The target was an Acb2/Tad1 hairpin domain-containing protein from Caudoviricetes, modelled with the sequence: MSNTPQTAEQLADFHLFNAKNGRKPTDREAKIIDDIQEQAKTLARTIFLDVPPNRNRSLAITALEDVAMRAVRAIFEPKTDIG

The starting design was a 71-residue minibinder: DEELVAFLRSKDKSWQDFLAEVIAEVRRRNAPGSPAAIATIRGIERMARRYPRWFRNMINGLPDDAGDDDD

Predicted complex (target, then binder):
Amino acid sequence: MSNTPQTAEQLADFHLFNAKNGRKPTDREAKIIDDIQEQAKTLARTIFLDVPPNRNRSLAITALEDVAMRAVRAIFEPKTDIG
Amino acid sequence: DEELVAFLRSKDKSWQDFLAEVIAEVRRRNAPGSPAAIATIRGIERMARRYPRWFRNMINGLPDDAGDDDD
Repeated sequence: MSNTPQTAEQLADFHLFNAKNGRKPTDREAKIIDDIQEQAKTLARTIFLDVPPNRNRSLAITALEDVAMRAVRAIFEPKTDIG
Repeated sequence: DEELVAFLRSKDKSWQDFLAEVIAEVRRRNAPGSPAAIATIRGIERMARRYPRWFRNMINGLPDDAGDDDD
């Protein structure tokens, strides 16, 4: 059984997030995503090719994955405003 | 909306092509059967499996950790 939205606010959030295609990034956002991914590729290549295989290399790759994932996801999250 | 899917698929393809190129470079730098090369290729393959899960979950509107699958 999956969780389904029960309130109008939950339903609106669900549709915004679960639209088959999500929202399109702006041109600026797409460029930021590209920059993040190109830099992550460069770092991953150096680590895989030039760092000896050991536990800390594996941890470094896991951390790199987390950096890239969270940065890109943050672009699509609603902007937090302090007001 | 088809533009967003195309964008995300393009990023996934770019990553998969990149990871395949790194695997090829590992093989060029190392003797066949090298333990270091095997470990490195396994690490790259693990990244290749995890990376498309992020974008797939985003397209389908699922949380980042939906379907924690570590084969």

No binder described here was made or tested, and all structures and binding effects were computed.

The site was mostly helical. Binder helix 1 ran from a target loop at G22 to P25 along the target helix bearing D34, Q37, K41, R45 and L49. Binder helix 2 lay against target F48, P53, R57, E65 and M69. Each round compared one swap with the parent sequence, the best design up to that point.

## Round 1: T40W

Binder T40, in helix 2, rested against target F48 and R57 and hydrogen-bonded to R57. T40W was notable for impairing predicted binding. The tryptophan reached target F48 through P53 but lost R57, the pose shifted, and binder A36 left target P53. The large ring probably displaced the helix, and its added contacts did not compensate.

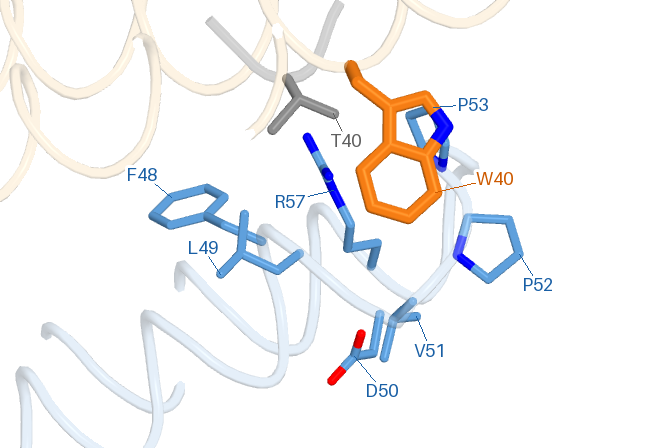
T40W near target F48, L49, P53 and R57, with the old side chain gray, the new one orange and target residues blue. The close-ups each come from a single predicted structure, whose polar contacts are dashed; the text counts only contacts that most of the models share.

## Round 2: E25W

Binder E25, in helix 1, lay against target L49. Predicted affinity after E25W was greatly reduced. The variant could not be placed reliably on the target, so contacts offered no explanation. There may have been too little room for tryptophan, even beside a hydrophobic partner.

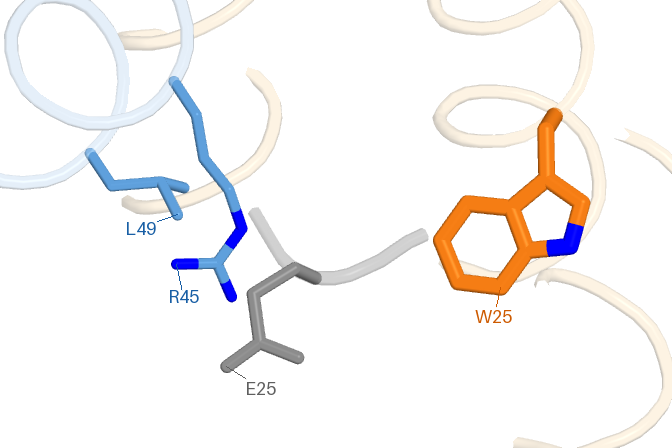
E25W overlaid on the parent pose, with target R45 and L49.

## Round 3: A39G

Binder A39, in helix 2, only grazed target P53 and R57. The predicted consequence of A39G was weakened binding. Glycine made no lasting contact, the pose moved, and binder Y51 lost its hydrogen bond to target Q37. Glycine's backbone flexibility may have loosened the helix.

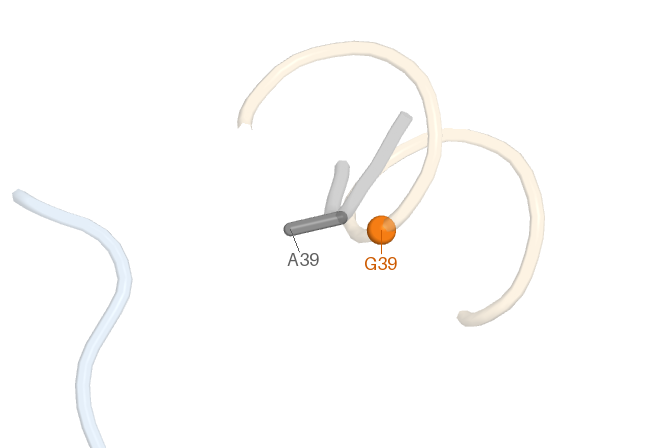
A39G, with the parent binder overlaid on the new pose.

## Round 4: R29P

Binder R29, in helix 1, touched target L49 and formed a salt bridge with target D50, close to the like charge of target R45. R29P severely impaired predicted binding. No dependable pose emerged. Proline cannot donate a backbone hydrogen bond and likely distorted the helix.

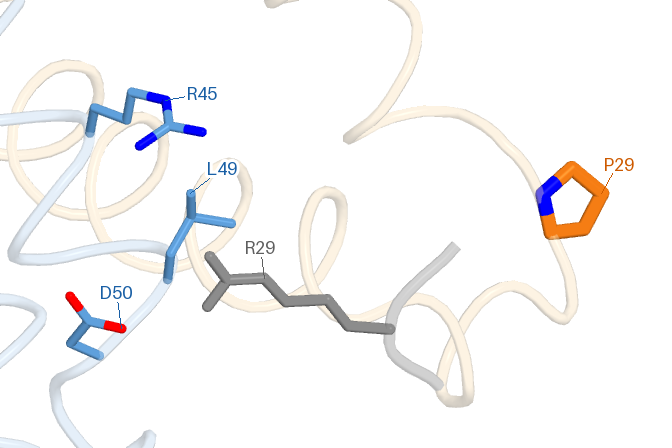
R29P overlaid on the parent pose, with target R45, L49 and D50.

## Round 5: T40L

T40L replaced the binder threonine that met target F48 and hydrogen-bonded to target R57. Computed affinity after the swap fell sharply, and the binder's placement became uncertain. Leucine and tryptophan both added bulk and removed the hydroxyl, suggesting that this position suited a small polar side chain.

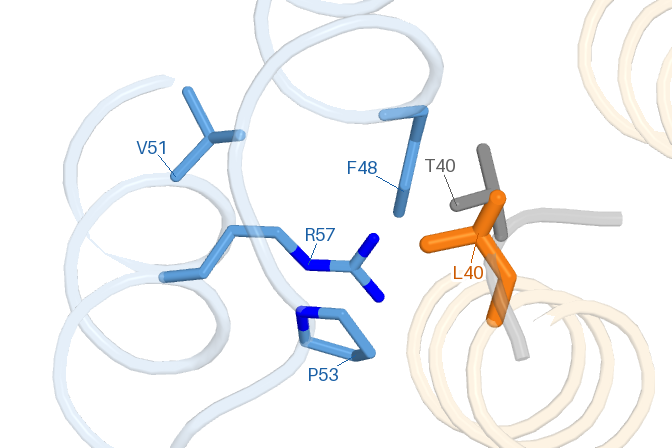
T40L with target F48, V51, P53 and R57.

## Round 6: W54R

Binder W54, in helix 2, leaned on target E65 and M69. The predicted consequence of W54R was strengthened binding, and the swap entered the parent sequence. Arginine kept the M69 contact and formed salt bridges with target E65 and D66. In the shifted pose, binder Y51 gained target E65, A68 and M69, while binder F7 lost target A30. A positive charge probably suited this acidic patch better than an aromatic ring.

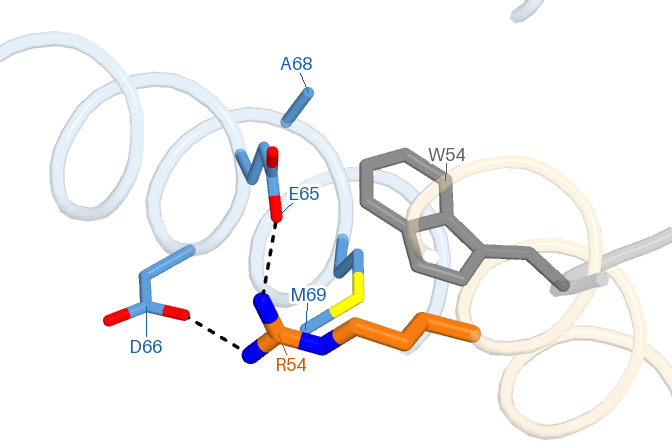
W54R with target E65, D66, A68 and M69.

## Round 7: F18Q

Binder F18, in helix 1, lay across target K41 and R45. F18Q was notable for greatly impairing predicted binding. Glutamine kept K41, lost R45 and hydrogen-bonded to target E38. Lysine and arginine have long hydrocarbon stems, and the new polar bond was probably a poor exchange for hydrophobic cover in this area.

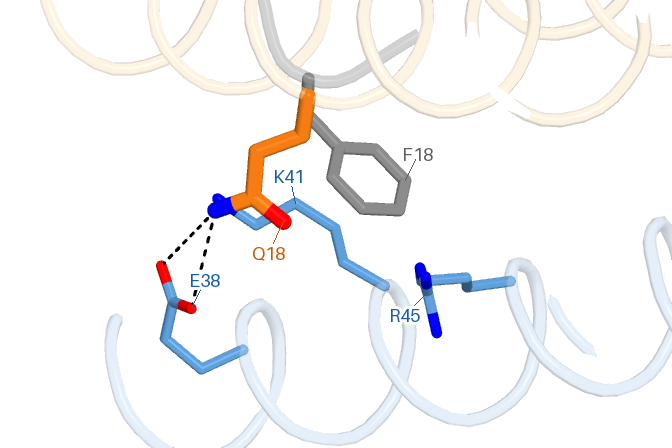
F18Q with target E38, K41 and R45.

## Round 8: D1S

D1, at the binder's N-terminus, had no persistent target contact. Predicted affinity after D1S improved, and the swap was carried forward with W54R. Serine only brushed target A19, but binder L4 gained target K24 and binder F7 regained target A30. Removing the negative charge may have helped the start of helix 1 settle against the target.

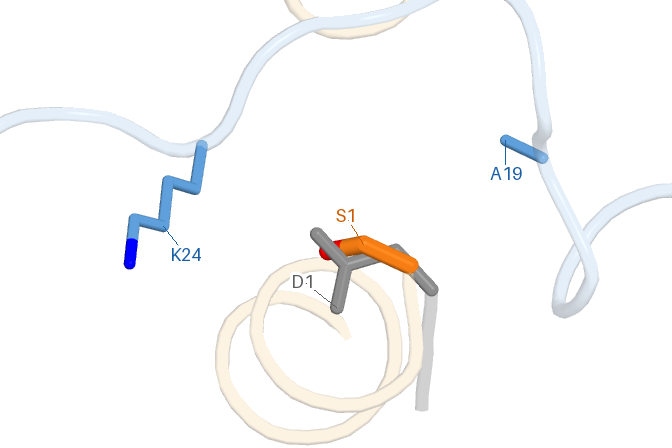
D1S with target A19 and K24.

## Round 9: M47F

Binder M47, in helix 2, contacted target F48 and E65 in the parent sequence. The modelled consequence of M47F was weakened binding. Phenylalanine kept E65 and exchanged F48 for target I61. A rigid ring probably fitted this space less well than flexible methionine.

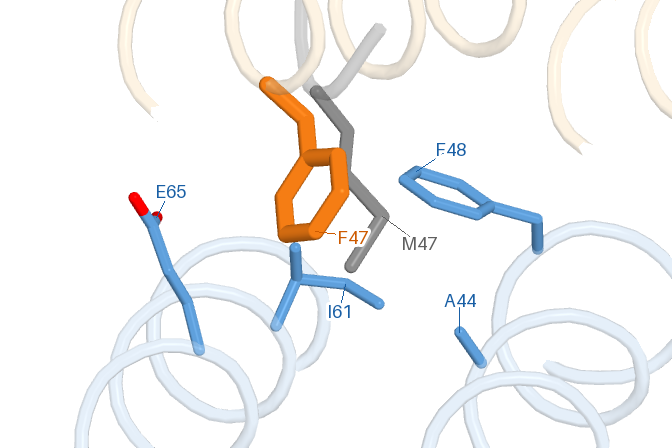
M47F with target A44, F48, I61 and E65.

## Round 10: V22M

Binder V22, in helix 1, sat against target R45 and L49. V22M did not appreciably move predicted binding and was not retained. Methionine held both contacts and also reached target F48. The cost of ordering a longer side chain may have offset the extra packing.

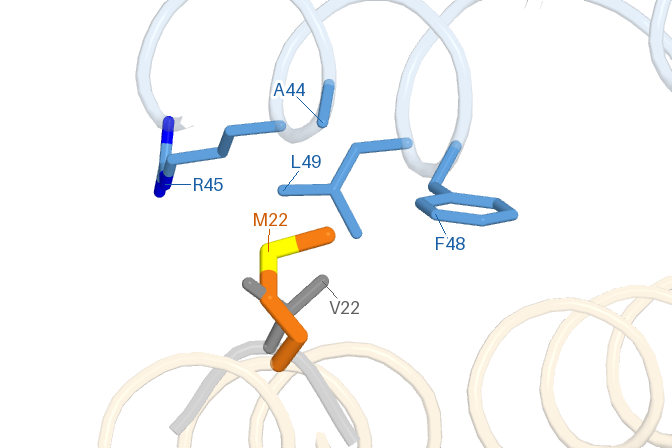
V22M with target A44, R45, F48 and L49.

## Round 11: M47Y

M47Y replaced the binder methionine lying against target F48 and E65. Expected affinity after the swap was much reduced. Tyrosine kept both partners and added target I61, so lost contacts did not explain the result. As with phenylalanine, the ring may have fitted poorly, and partly burying a hydroxyl could have added to the cost.

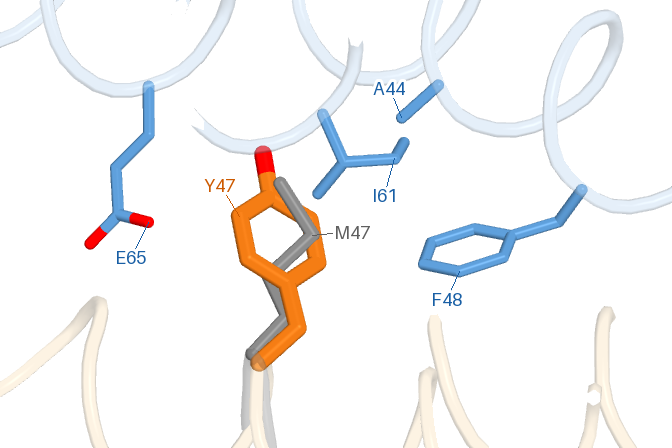
M47Y with target A44, F48, I61 and E65.

## Round 12: L8K

Binder L8, in helix 1, made only glancing contact with target F17. The predicted consequence of L8K was weakened binding. Lysine found no stable partner, and binder L4 lost target K24, although helix 2 gained contacts with target A44 and V72. A charge here may have disturbed hydrophobic packing near the target loop.

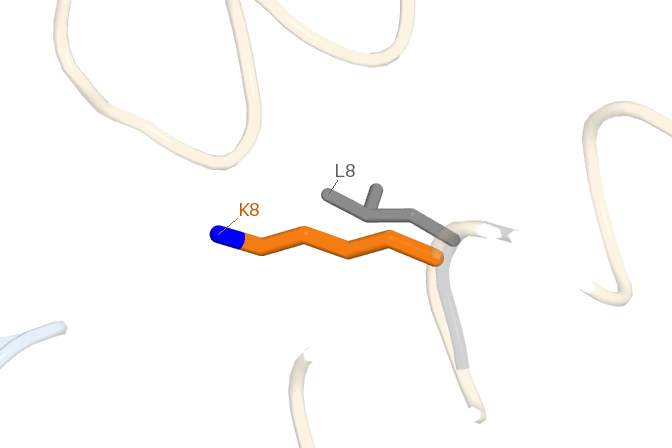
L8K, with the parent binder overlaid on the new pose.

## Round 13: L4Q

Binder L4, early in helix 1, nestled against target G22, R23 and K24. L4Q heavily impaired modelled binding. Glutamine merely skimmed G22 and R23. The target loop appeared to need a hydrophobic anchor, which a polar side chain of similar size could not supply.

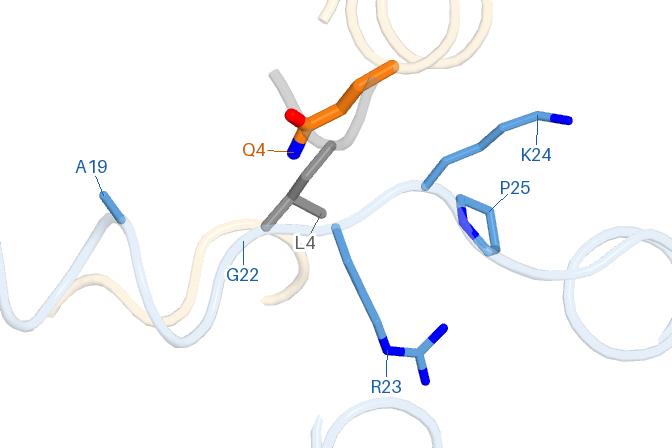
L4Q with target A19, G22, R23, K24 and P25.

## Round 14: V22I

V22I added one carbon to the binder valine that touched target R45 and L49. Predicted affinity after the swap was essentially unchanged, and valine stayed. Isoleucine made the same contacts, while distant binder D64 gained a salt bridge with target R70. Together with V22M, this suggested a position tolerant of different aliphatic shapes.

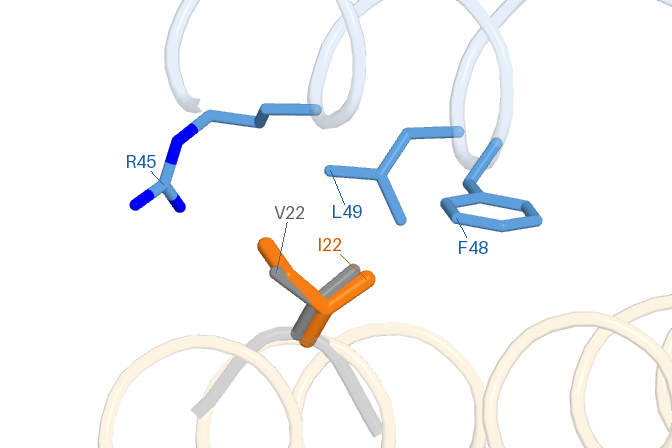
V22I with target R45, F48 and L49.

## Round 15: Y51I

Binder Y51, in helix 2, hydrogen-bonded to target Q37 and packed against it and target E65, A68 and M69. The computed consequence of Y51I was strengthened binding, making D1S+Y51I+W54R the parent sequence. Isoleucine kept only E65, and the pose shifted. Binder S1 gained hydrogen bonds to the backbone of target G22, binder L4 traded target R23 and K24 for F17, and binder F55 left target I33. The smaller side chain may have let the binder reseat against the loop.

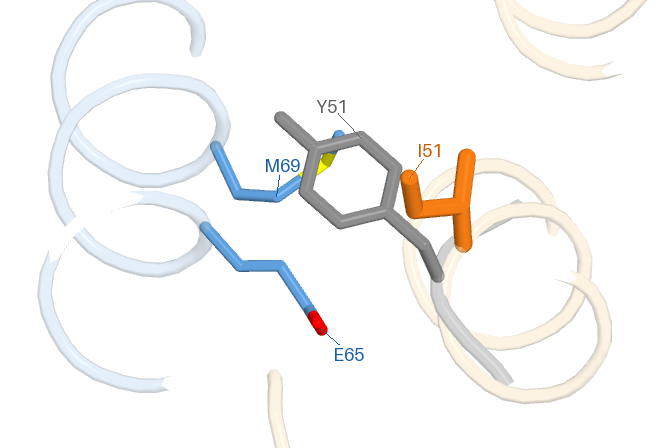
Y51I with target E65 and M69, the parent binder overlaid on the new pose.

## Round 16: P63V

P63, in the binder's C-terminal loop, lightly touched target R73. P63V left predicted binding about where it was and was not adopted. Valine met target L16 instead, but a contact from a presumably mobile tail may have counted for little.

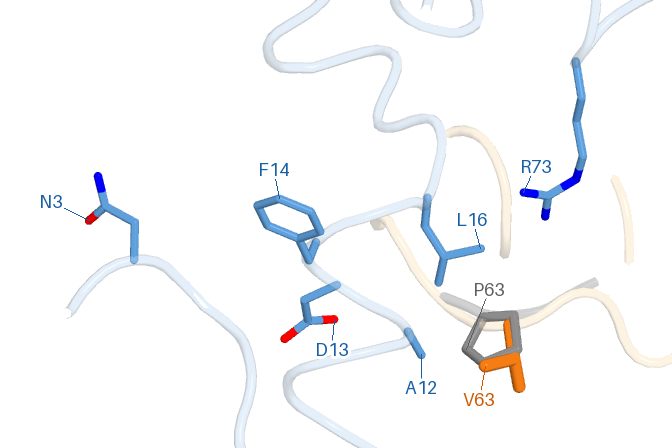
P63V with nearby target residues, including F14, L16 and R73.

## Round 17: S14R

Binder S14, in helix 1, hydrogen-bonded to target K41. Modelled affinity after S14R was about the same, so serine remained. Arginine formed a salt bridge with target E38 but sat near the positive K41. The attraction probably balanced the repulsion and the lost hydrogen bond.

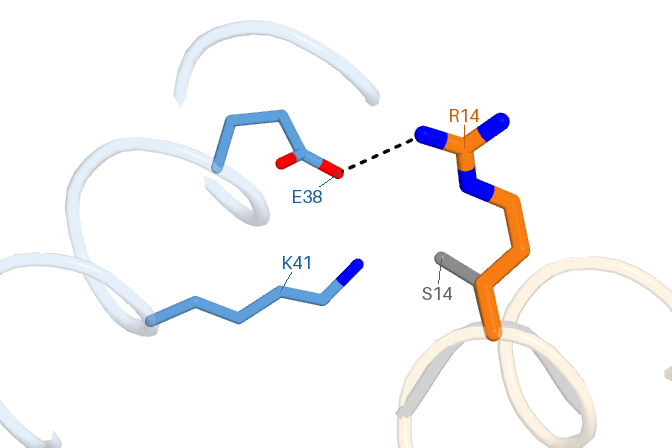
S14R with target E38 and K41.

## Round 18: F18L

F18L replaced the binder ring that covered target K41 and R45. The predicted consequence was preserved binding, and the parent sequence stood. Leucine kept K41 alone, while binder E21 paired with target R45, binder W15 reached target A44, and binder F7 moved from target P25 to D34. Since leucine and glutamine both lost R45, hydrophobic character seemed to matter more than that contact or the ring itself.

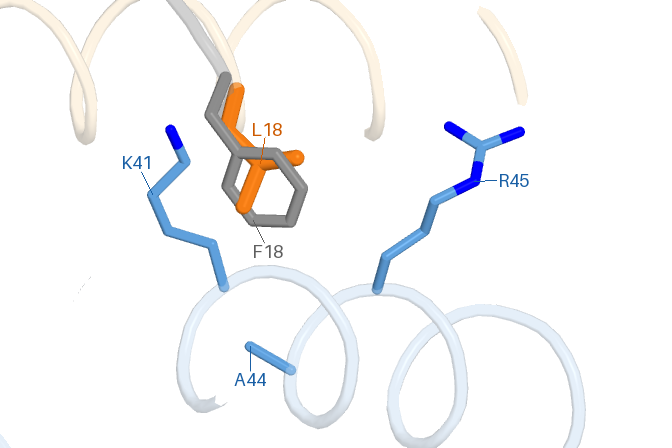
F18L with target K41, A44 and R45.

## Round 19: R29Q

R29Q removed the binder arginine that touched target L49 and paired with target D50 near target R45. The swap did not move predicted binding appreciably and was not kept. Glutamine only grazed L49, and binder V22 lost that partner, while binder L8 gained target F17. Relief of repulsion may have offset the missing salt bridge, which supported backbone distortion as the reason for the R29P result.

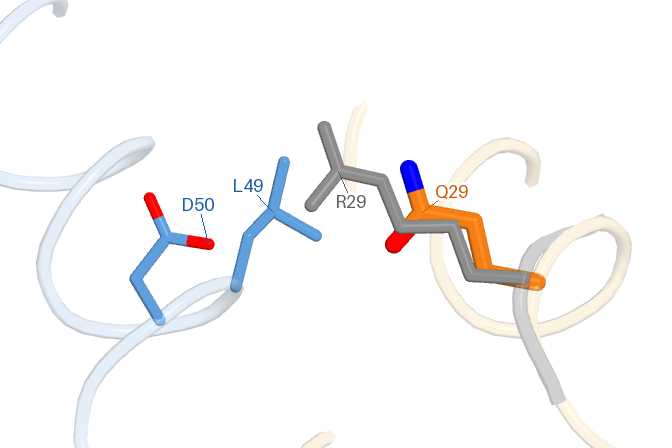
R29Q with target L49 and D50.

## The resulting design and the target's preferences

The best design was D1S+Y51I+W54R, with far better predicted binding than the start and a confidently modelled interface: SEELVAFLRSKDKSWQDFLAEVIAEVRRRNAPGSPAAIATIRGIERMARRIPRRFRNMINGLPDDAGDDDD

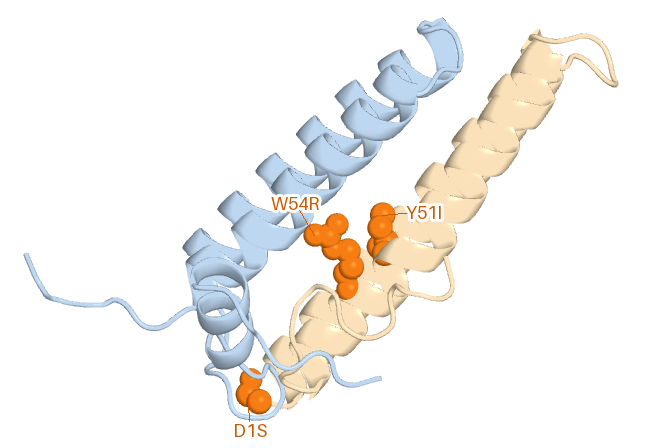
The final complex, with the target pale blue, the binder pale orange and the side chains changed by D1S+Y51I+W54R as orange spheres.

The predictions favored a binder that engaged three parts of the target. At the loop from target F17 to P25, they favored serine over aspartate at binder position 1, where it bonded to the loop backbone, and leucines at binder positions 4 and 8. Along the target helix bearing K41 and L49, they favored a hydrophobic residue at binder position 18 and accepted valine, isoleucine or methionine at 22. Binder F7, K11 and W15 also contacted this helix but were never varied. Across target F48, R57, E65 and D66, the preferred binder residues were a small hydrogen-bonding threonine at 40, flexible methionine at 47, isoleucine rather than tyrosine at 51, and arginine at 54 facing the acidic pair.

Arginine at binder position 14, glutamine at 29 and valine at 63 were tolerated without gain. The predictions disfavored added bulk at binder positions 25 and 40, aromatic rings at 47, polar or charged replacements at 4, 8 and 18, and helix-destabilizing residues at 29 and 39.